# Fitting a helical minibinder to an ABM domain

Let's begin with the surface the binder covered. On the target, an ABM domain-containing protein from the Terrabacteria group, a glutamate-rich helix ran beside a strand that exposed a phenylalanine and a methionine. Picture a hydrophobic patch bordered by negative charge.

Here is the target: MHMTIRRYTVAPAQADEVIRRVDDDWLERVHKLPGFVSYHVVRPAPDRLVSVTAYLDADAAHRGAEASAEWVGERLGDLDVKFEDMAEGEVVVHGGA

And here is the starting minibinder, 85 residues long: SKEELKKQMEAAEKLFEALEKIDVKIVELLGKKAERKAAKEKIFEELDKTFNAQRGKMKDNQELIAAAAFEKGKAKNAVKQAVKQ

Backbone model:
């Protein structure tokens, strides 16, 4: 299993709209990506959004990260959203309920 | 290696320069309202071709590829906004 962690800066006043578009559009699209396992968005601060996406393998994660980044640029490009960075790697410890 | 990272950064720089030139193409196309839909499709094709031409040179630098894909998406958004005006 492989994960991508992508961090963004957003205008605090626009964060709810960003979240709505992710929930209403991107979530449906990411479910259809090959190898998709899970998707979460965390809001650690009023101007920060962090996505964590899991895939079955590295190739799926790399293709998924590319599609995700383009979607954010294209579908959120009218909003103040800045891509900060990405971490990605193999899941070496796994636990769940 | 430092050599490999330098090659990846050069590929990304070429892509970012090409994406900046899209603003100039948008201005040219705004003067041709009747052809805007076809021009949008052609610009999208050029954006995809430009990205694909440089993506392989970035190899396994997945953060750089994601940054470039984000900028490609932003360029597509700008084209769509210009066509709507």
């Amino acid at each position: 299993m492989h994960m991508t962690i992508r961090r963004y800066t957003v205008a605090p006043a626009q964060a709810d709209e960003v979240i709505r578009r992710v929930d209403d559009d991107w979530l449906e699209r990411v479910h259809k990506l090959p190898g998709f396992v899970s998707y979460h968005v965390v809001r650690p601060a009023p101007d920060r959004l962090v996505s964590v996406t899991a895939y079955l393998d590295a190739d799926a994660a790399h293709r998924g990260a590319e599609a995700s980044a383009e979607w954010v640029g294209e579908r959120l490009g009218d909003l103040d959203v800045k891509f900060e960075d990405m971490a990605e790697g193999e899941v070496v410890v796994h636990g769940g309920a | 290696s430092k050599e490999e990272l330098k090659k990846q950064m050069e590929a990304a720089e070429k892509l970012f320069e090409a994406l900046e030139k899209i603003d100039v193409k948008i201005v040219e196309l705004l003067g041709k309202k009747a052809e805007r839909k076809a021009a949008k499709e052609k610009i999208f094709e050029e954006l995809d071709k430009t990205f694909n031409a440089q993506r392989g040179k970035m190899k396994d630098n997945q953060e750089l590829i994601a940054a470039a894909a984000f900028e490609k998406g932003k360029a597509k958004n700008a084209v769509k906004q210009a066509v709507k005006q």

The binder laid its third helix across this surface, meeting the target's E66, E70 and E74 on one side and F83 and M86 on the other. Its second helix also reached target E66. Every structure and binding change you'll meet here was computed, and none was measured. All mutations were in the binder, and each mutant was compared with the current lead, initially this starting design.

## Q62M

Binder Q62, in the third helix, rested against target H62 and E88. Swapped into the starting design, Q62M boosted predicted binding, and this mutant became the current lead.

Methionine kept those neighbours and added target M86, so better hydrophobic contact was the likely benefit. Binder A69 also reached target E70, although binder E63 lost its hydrogen bond to the backbone of target M86, and binder A66 eased away from that residue.

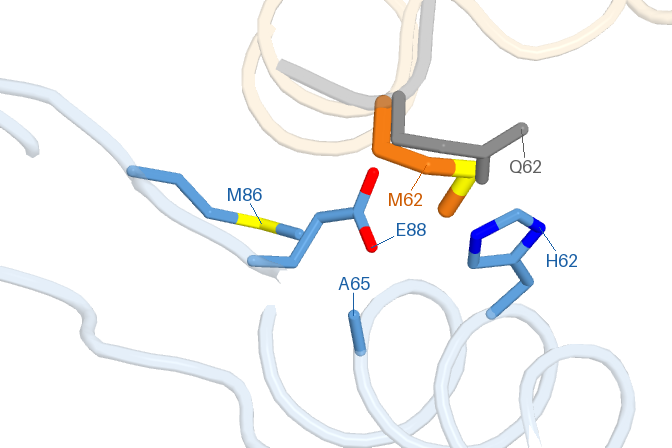
Q62M with target H62, A65, M86 and E88, showing the old side chain in gray, the new one in orange and target residues in blue. Only one of the repeated predictions is pictured each time, with dashes for its possible hydrogen bonds; the discussion ignores those that don't recur across predictions.

## L29A

Binder L29 sat in the first helix, with no lasting target contact. So here's the deal with the L29A mutant: it was predicted to bind far better, and it became the current lead.

Alanine made no lasting contact either, so the contacts don't explain the gain. Perhaps the smaller side chain let the binder's helices settle differently.

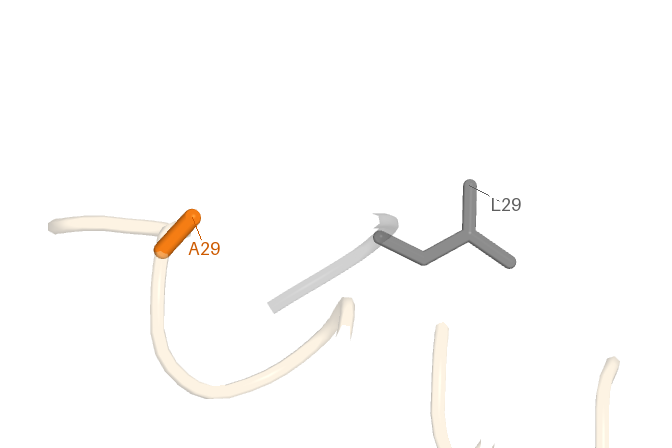
L29A, with the old binder overlaid on the new pose and no target residue near enough to draw.

## E63R

Back in the third helix, binder E63 lay against target D85. Carrying E63R, the modelled complex appeared less stable than the current lead, so glutamate stayed.

You might expect a positive charge to suit an acidic neighbour, but arginine only grazed target F83 and M86. Its longer side chain may have fitted poorly along the strand.

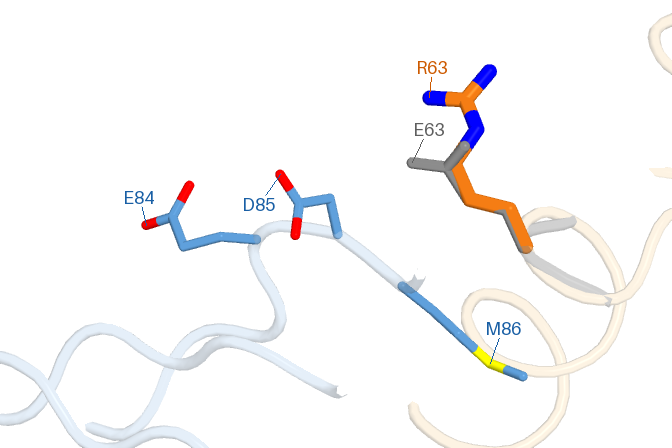
E63R with target E84, D85 and M86.

## E45A

Binder E45, in the second helix, had no regular partner on the target. For E45A, predicted binding was lower, and the mutation was dropped.

Alanine had no partner either, leaving the loss unexplained by the contacts.

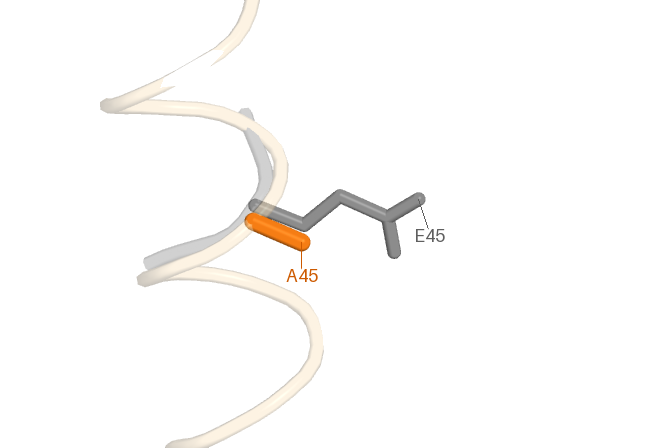
E45A, with no target residue near enough to draw.

## R55Y

Further along the second helix, binder R55 formed a salt bridge with target E66. Within the binder, R55Y decreased computed affinity, so arginine stayed.

Tyrosine lay against target E66 and hydrogen-bonded to it, while binder K74 gained a backbone hydrogen bond with target G73. Those contacts don't account for a loss, though the bulky ring may have been awkward to accommodate.

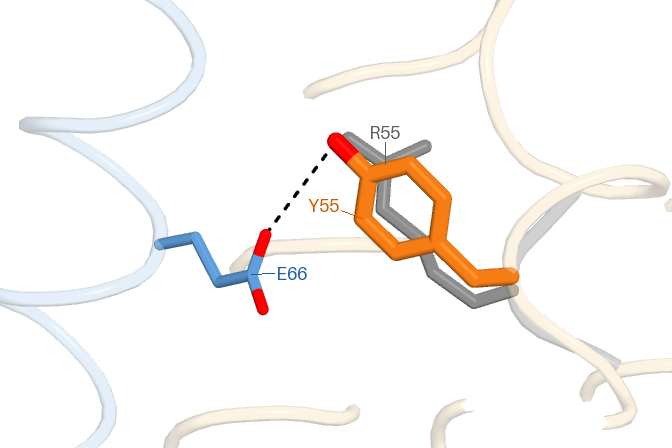
R55Y with target E66.

## K74T

Binder K74, in the third helix, leaned on target G73. Swapped into the current lead, K74T severely impaired predicted binding and was discarded.

The mutant had no reliable placement on the target, so we can't read its contacts. Threonine is short, branches near the backbone and suits helices less well than lysine, any of which could have mattered.

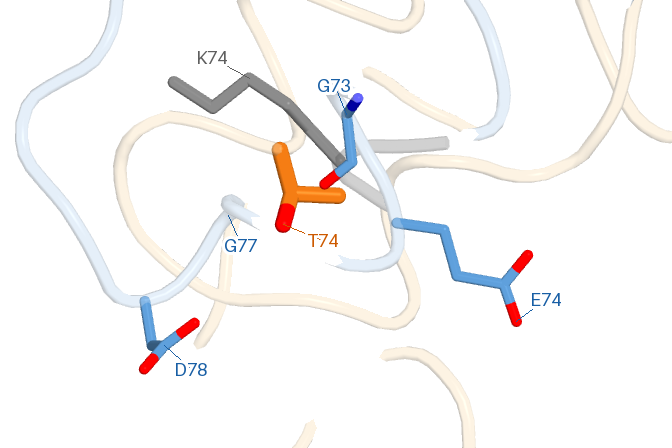
K74T overlaid on the earlier design's pose, with target G73, E74, G77 and D78.

## I22K and K32D

Neither binder I22, in the first helix, nor binder K32, in a loop, consistently touched the target. Here's the deal with the I22K and K32D mutant: it was predicted to bind better. Both mutations joined Q62M and L29A in the current lead.

The new residues also stayed off the interface. An effect on the binder's own fold or charge distribution was possible, but we can't credit either mutation alone.

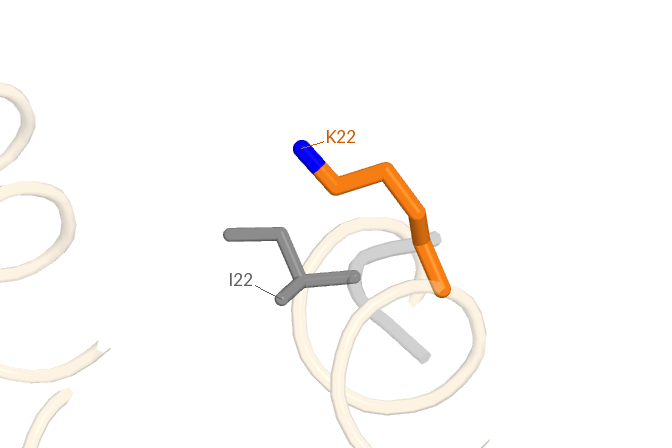
I22K, with the old binder overlaid on the new pose and no target residue within drawing range.

## E63D

In this lead, binder E63 touched target D85 and M86 and again hydrogen-bonded to the M86 backbone. Carrying E63D, the modelled complex appeared less stable, and the current lead stood.

Aspartate merely brushed target M86. Binder A67 also lost target F83, and binder F70 lost target K82. The charge was unchanged, so the likely problem was reach: aspartate is one carbon shorter.

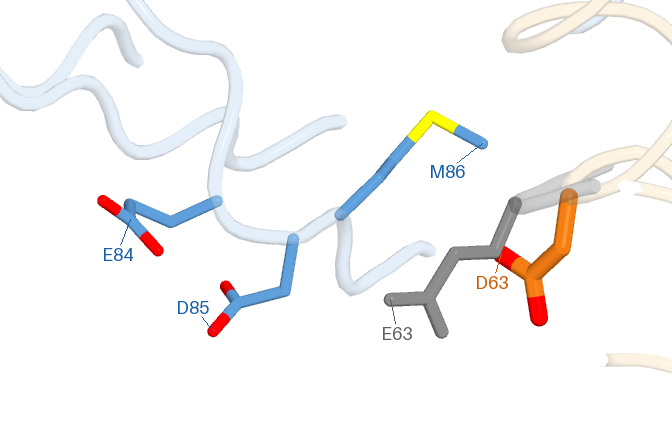
E63D with target E84, D85 and M86.

## E63I and N77A

Binder E63 held the target strand at D85 and M86. Further along the third helix, binder N77 touched target E74 and G77 and hydrogen-bonded to the backbones of target E74 and D78. For E63I with N77A, predicted binding was far lower, and neither was kept.

No dependable pose emerged. Neither new side chain can form hydrogen bonds, so the helix may have lost its grip at both ends, though we can't divide the blame.

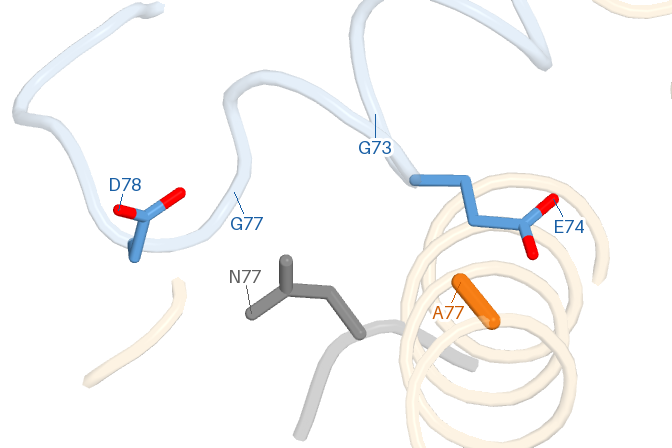
N77A overlaid on the earlier design's pose, with target G73, E74, G77 and D78.

## K72S

Binder K72, in the third helix, lay against target E70 and formed a salt bridge with it. Within the binder, K72S left computed affinity about the same, and the current lead kept its lysine.

Serine made no lasting contact, while binder A69 gained one with the target's own A69. The bridge may have been worth little, as is common when water competes for exposed charges.

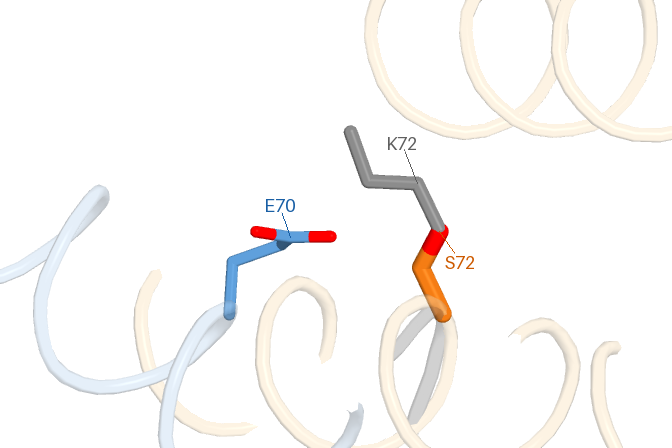
K72S with target E70.

## A67G and K72D

Binder A67, also in the third helix, sat against target F83, while binder K72 paired with target E70. Swapped into the current lead, A67G and K72D greatly impaired predicted binding and were dropped.

This mutant couldn't be placed with confidence. Since serine had been tolerated at binder position 72, losing the bridge alone seemed an unlikely cause. Aspartate may have repelled target E70, glycine may have loosened the helix and its contact with target F83, or both.

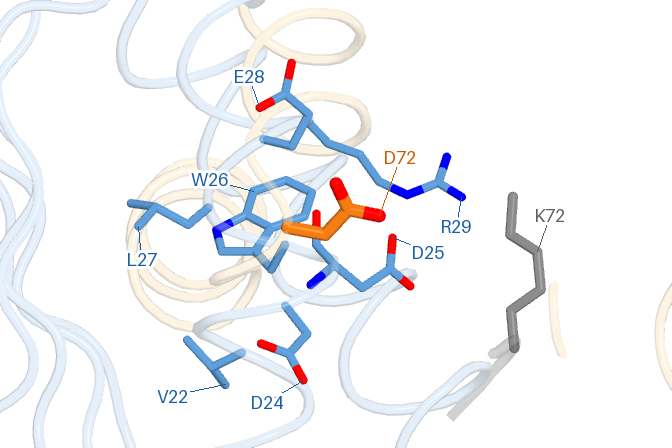
K72D overlaid on the earlier design's pose, with target V22, D24, D25, W26, L27, E28 and R29.

## F70I and G73N

In the middle of the third helix, binder F70 spanned target A69, V72, G73, K82 and F83. Binder G73 shared a backbone hydrogen bond with target E74. So here's the deal with F70I plus G73N: the mutant was predicted to bind far worse, and it was set aside.

Again, the pose was uncertain. Isoleucine may have failed to replace the broad ring, and asparagine may have crowded a spot where glycine let the backbones meet.

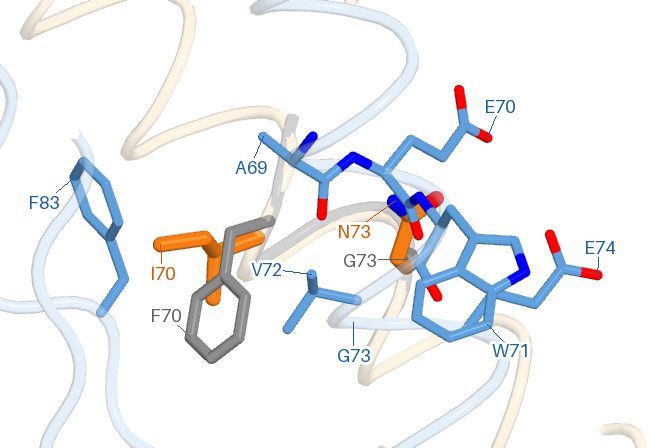
F70I and G73N overlaid on the earlier design's pose, with target A69, E70, W71, V72, G73, E74 and F83.

## F70Q and N77K

Binder F70 bridged the target's helix and strand, and binder N77 held the backbone at target E74 and D78. Carrying F70Q and N77K, the modelled complex appeared far less stable than the current lead, which stayed in place.

The binder shifted. Glutamine only skimmed target G73 and V81, and lysine rested on target D78 without asparagine's hydrogen bonds. Target E74 also lost its backbone bond to binder G73 and its packing against binder K76. Removing either the ring or asparagine's bonds could have let the helix slide.

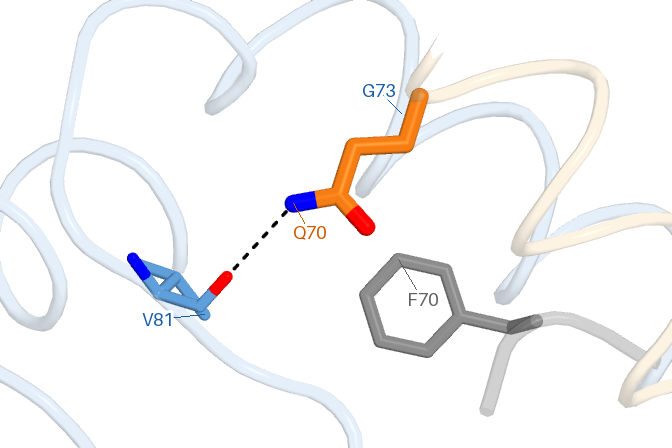
F70Q with target G73 and V81, the old binder overlaid on the new pose.

## A66I and F70L

Binder A66 only lightly touched target A69, F83 and M86, a helical turn from where binder F70 spread across helix and strand. For A66I with F70L, predicted binding was lower, and neither was carried forward.

Isoleucine settled against target A65, A69, F83 and M86, but leucine kept only target V72. Binder E63, A67 and A69 lost their packing with target D85, F83 and E70 respectively, and binder R55 neared the similarly charged target R63. The added bulk apparently couldn't make up for the missing ring, and may itself have displaced its neighbours.

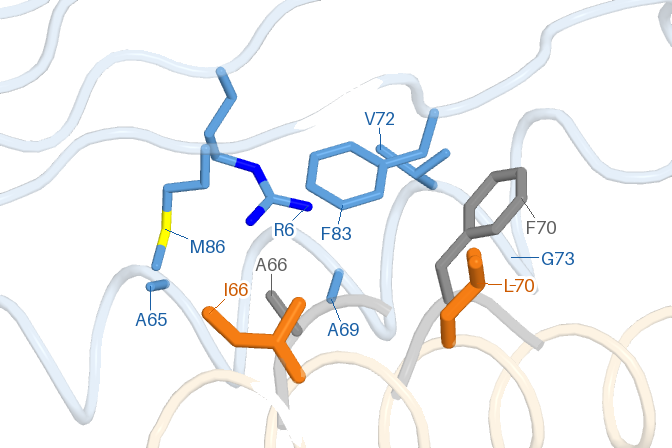
A66I and F70L with target R6, A65, A69, V72, G73, F83 and M86.

## R55A

Let's return to binder R55 and its salt bridge with target E66. Within the binder, R55A did not appreciably alter computed affinity, and the current lead was retained.

Alanine made no regular target contact, and binder I65 lost touch with target E66. So the bridge looked dispensable, which suggests that tyrosine's trouble came from something it introduced.

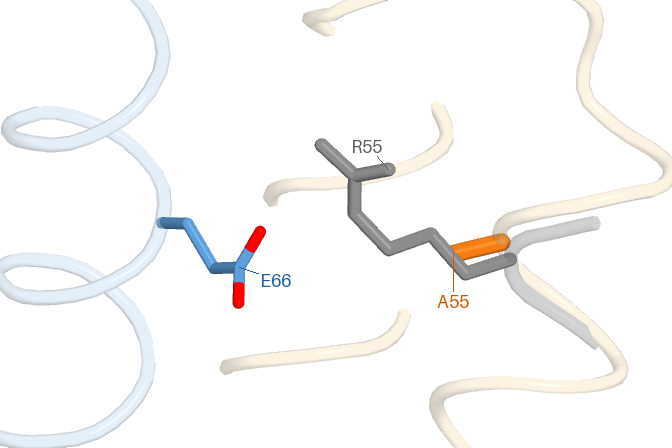
R55A with target E66.

## K76R

Binder K76, in the third helix, formed a salt bridge with target E70 and lay against target E74. Swapped into the current lead, K76R left predicted binding essentially unchanged and wasn't adopted.

Arginine preserved those contacts and added a salt bridge to target E74, while binder D48 no longer sat near the like charge of target E70. Either positive side chain seemed to serve, and the extra pairing brought no evident gain.

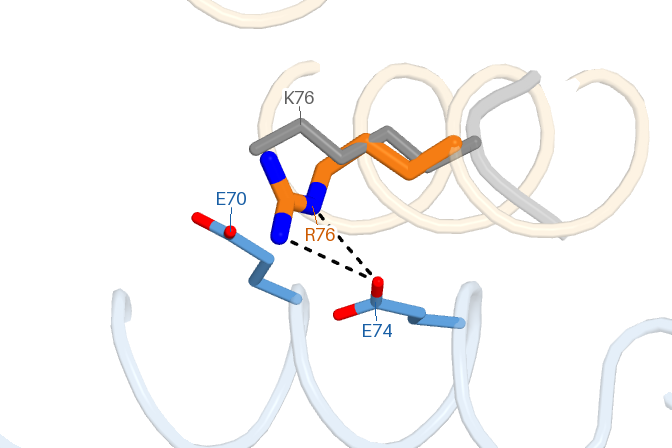
K76R with target E70 and E74.

## R55E

Binder R55 still paired with target E66. Here's the deal with the R55E mutant: it was predicted to bind far worse, so arginine remained.

The new glutamate put negative charge beside target E66. Compare that with alanine, which simply removed the attraction and was tolerated. Repulsion was the likely cause.

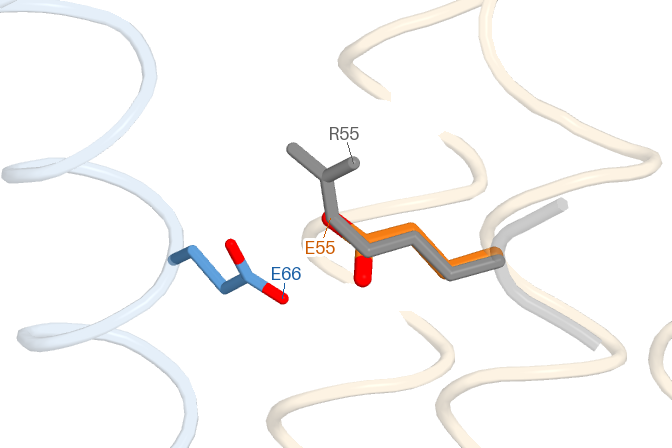
R55E with target E66.

## M62Q and A67S

Binder M62 touched target H62, M86 and E88, and binder A67 touched target F83. Carrying M62Q and A67S, the modelled complex appeared about as stable as the current lead, which was kept.

Glutamine retained target H62 and E88 but lost M86, while serine still met target F83. Binder A66 regained target M86, and binder A69 lost target E70. Methionine's earlier advantage may have depended on the surrounding sequence, or serine may have offset its loss.

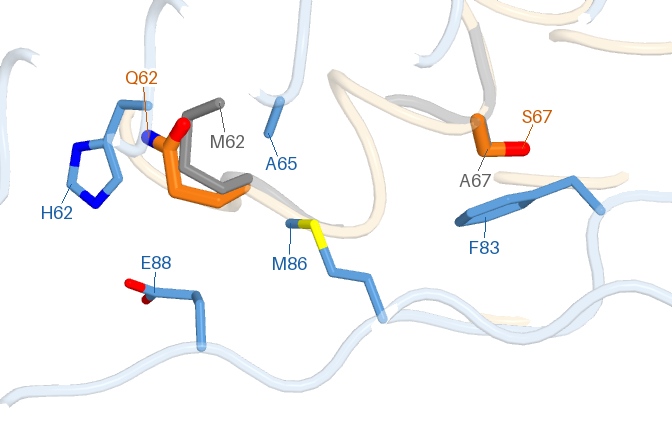
M62Q and A67S with target H62, A65, F83, M86 and E88.

## I22K, L29A, K32D and Q62M together

The best design overall carried these four mutations. It had a confidently modelled interface and was predicted to bind far better than the start.

Here is its sequence: SKEELKKQMEAAEKLFEALEKKDVKIVEALGDKAERKAAKEKIFEELDKTFNAQRGKMKDNMELIAAAAFEKGKAKNAVKQAVKQ

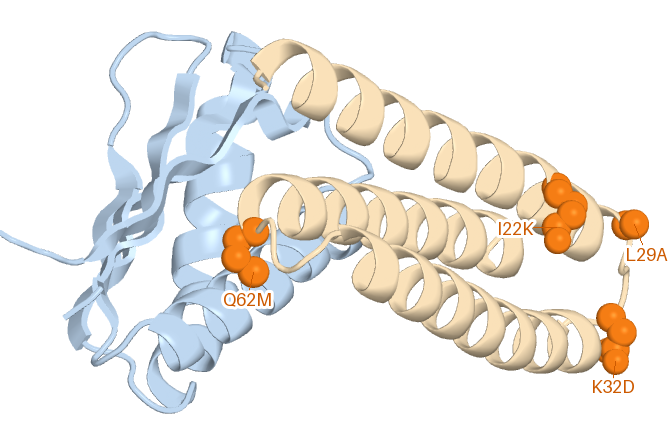
The whole final complex, with the target in pale blue, the binder in pale orange and the side chains changed by I22K, L29A, K32D and Q62M as orange spheres.

So what did this target want? The predictions favored a helix with an aromatic residue, binder F70, spanning the target's helix and strand. They also favored side chains able to reach the target's backbone, binder E63 and N77, along with glycine at binder position 73. Remember, though, that binder F70, G73 and N77 were changed only in paired mutants, so their individual importance was inferred.

On the binder, glutamate at 63 fared better than aspartate or arginine, and lysine at 74 far better than threonine. Methionine at 62 helped at least initially, and a small alanine or serine fitted at 67. Gains also came from outside the interface, notably with L29A.

Facing the target's acidic helix, the predictions favored positive or small neutral side chains at binder positions 55 and 72, and accepted lysine or arginine at 76. The salt bridge at either 55 or 72 could be spared. The things to avoid were tyrosine at 55 and, above all, negative charge at 55 and possibly at 72.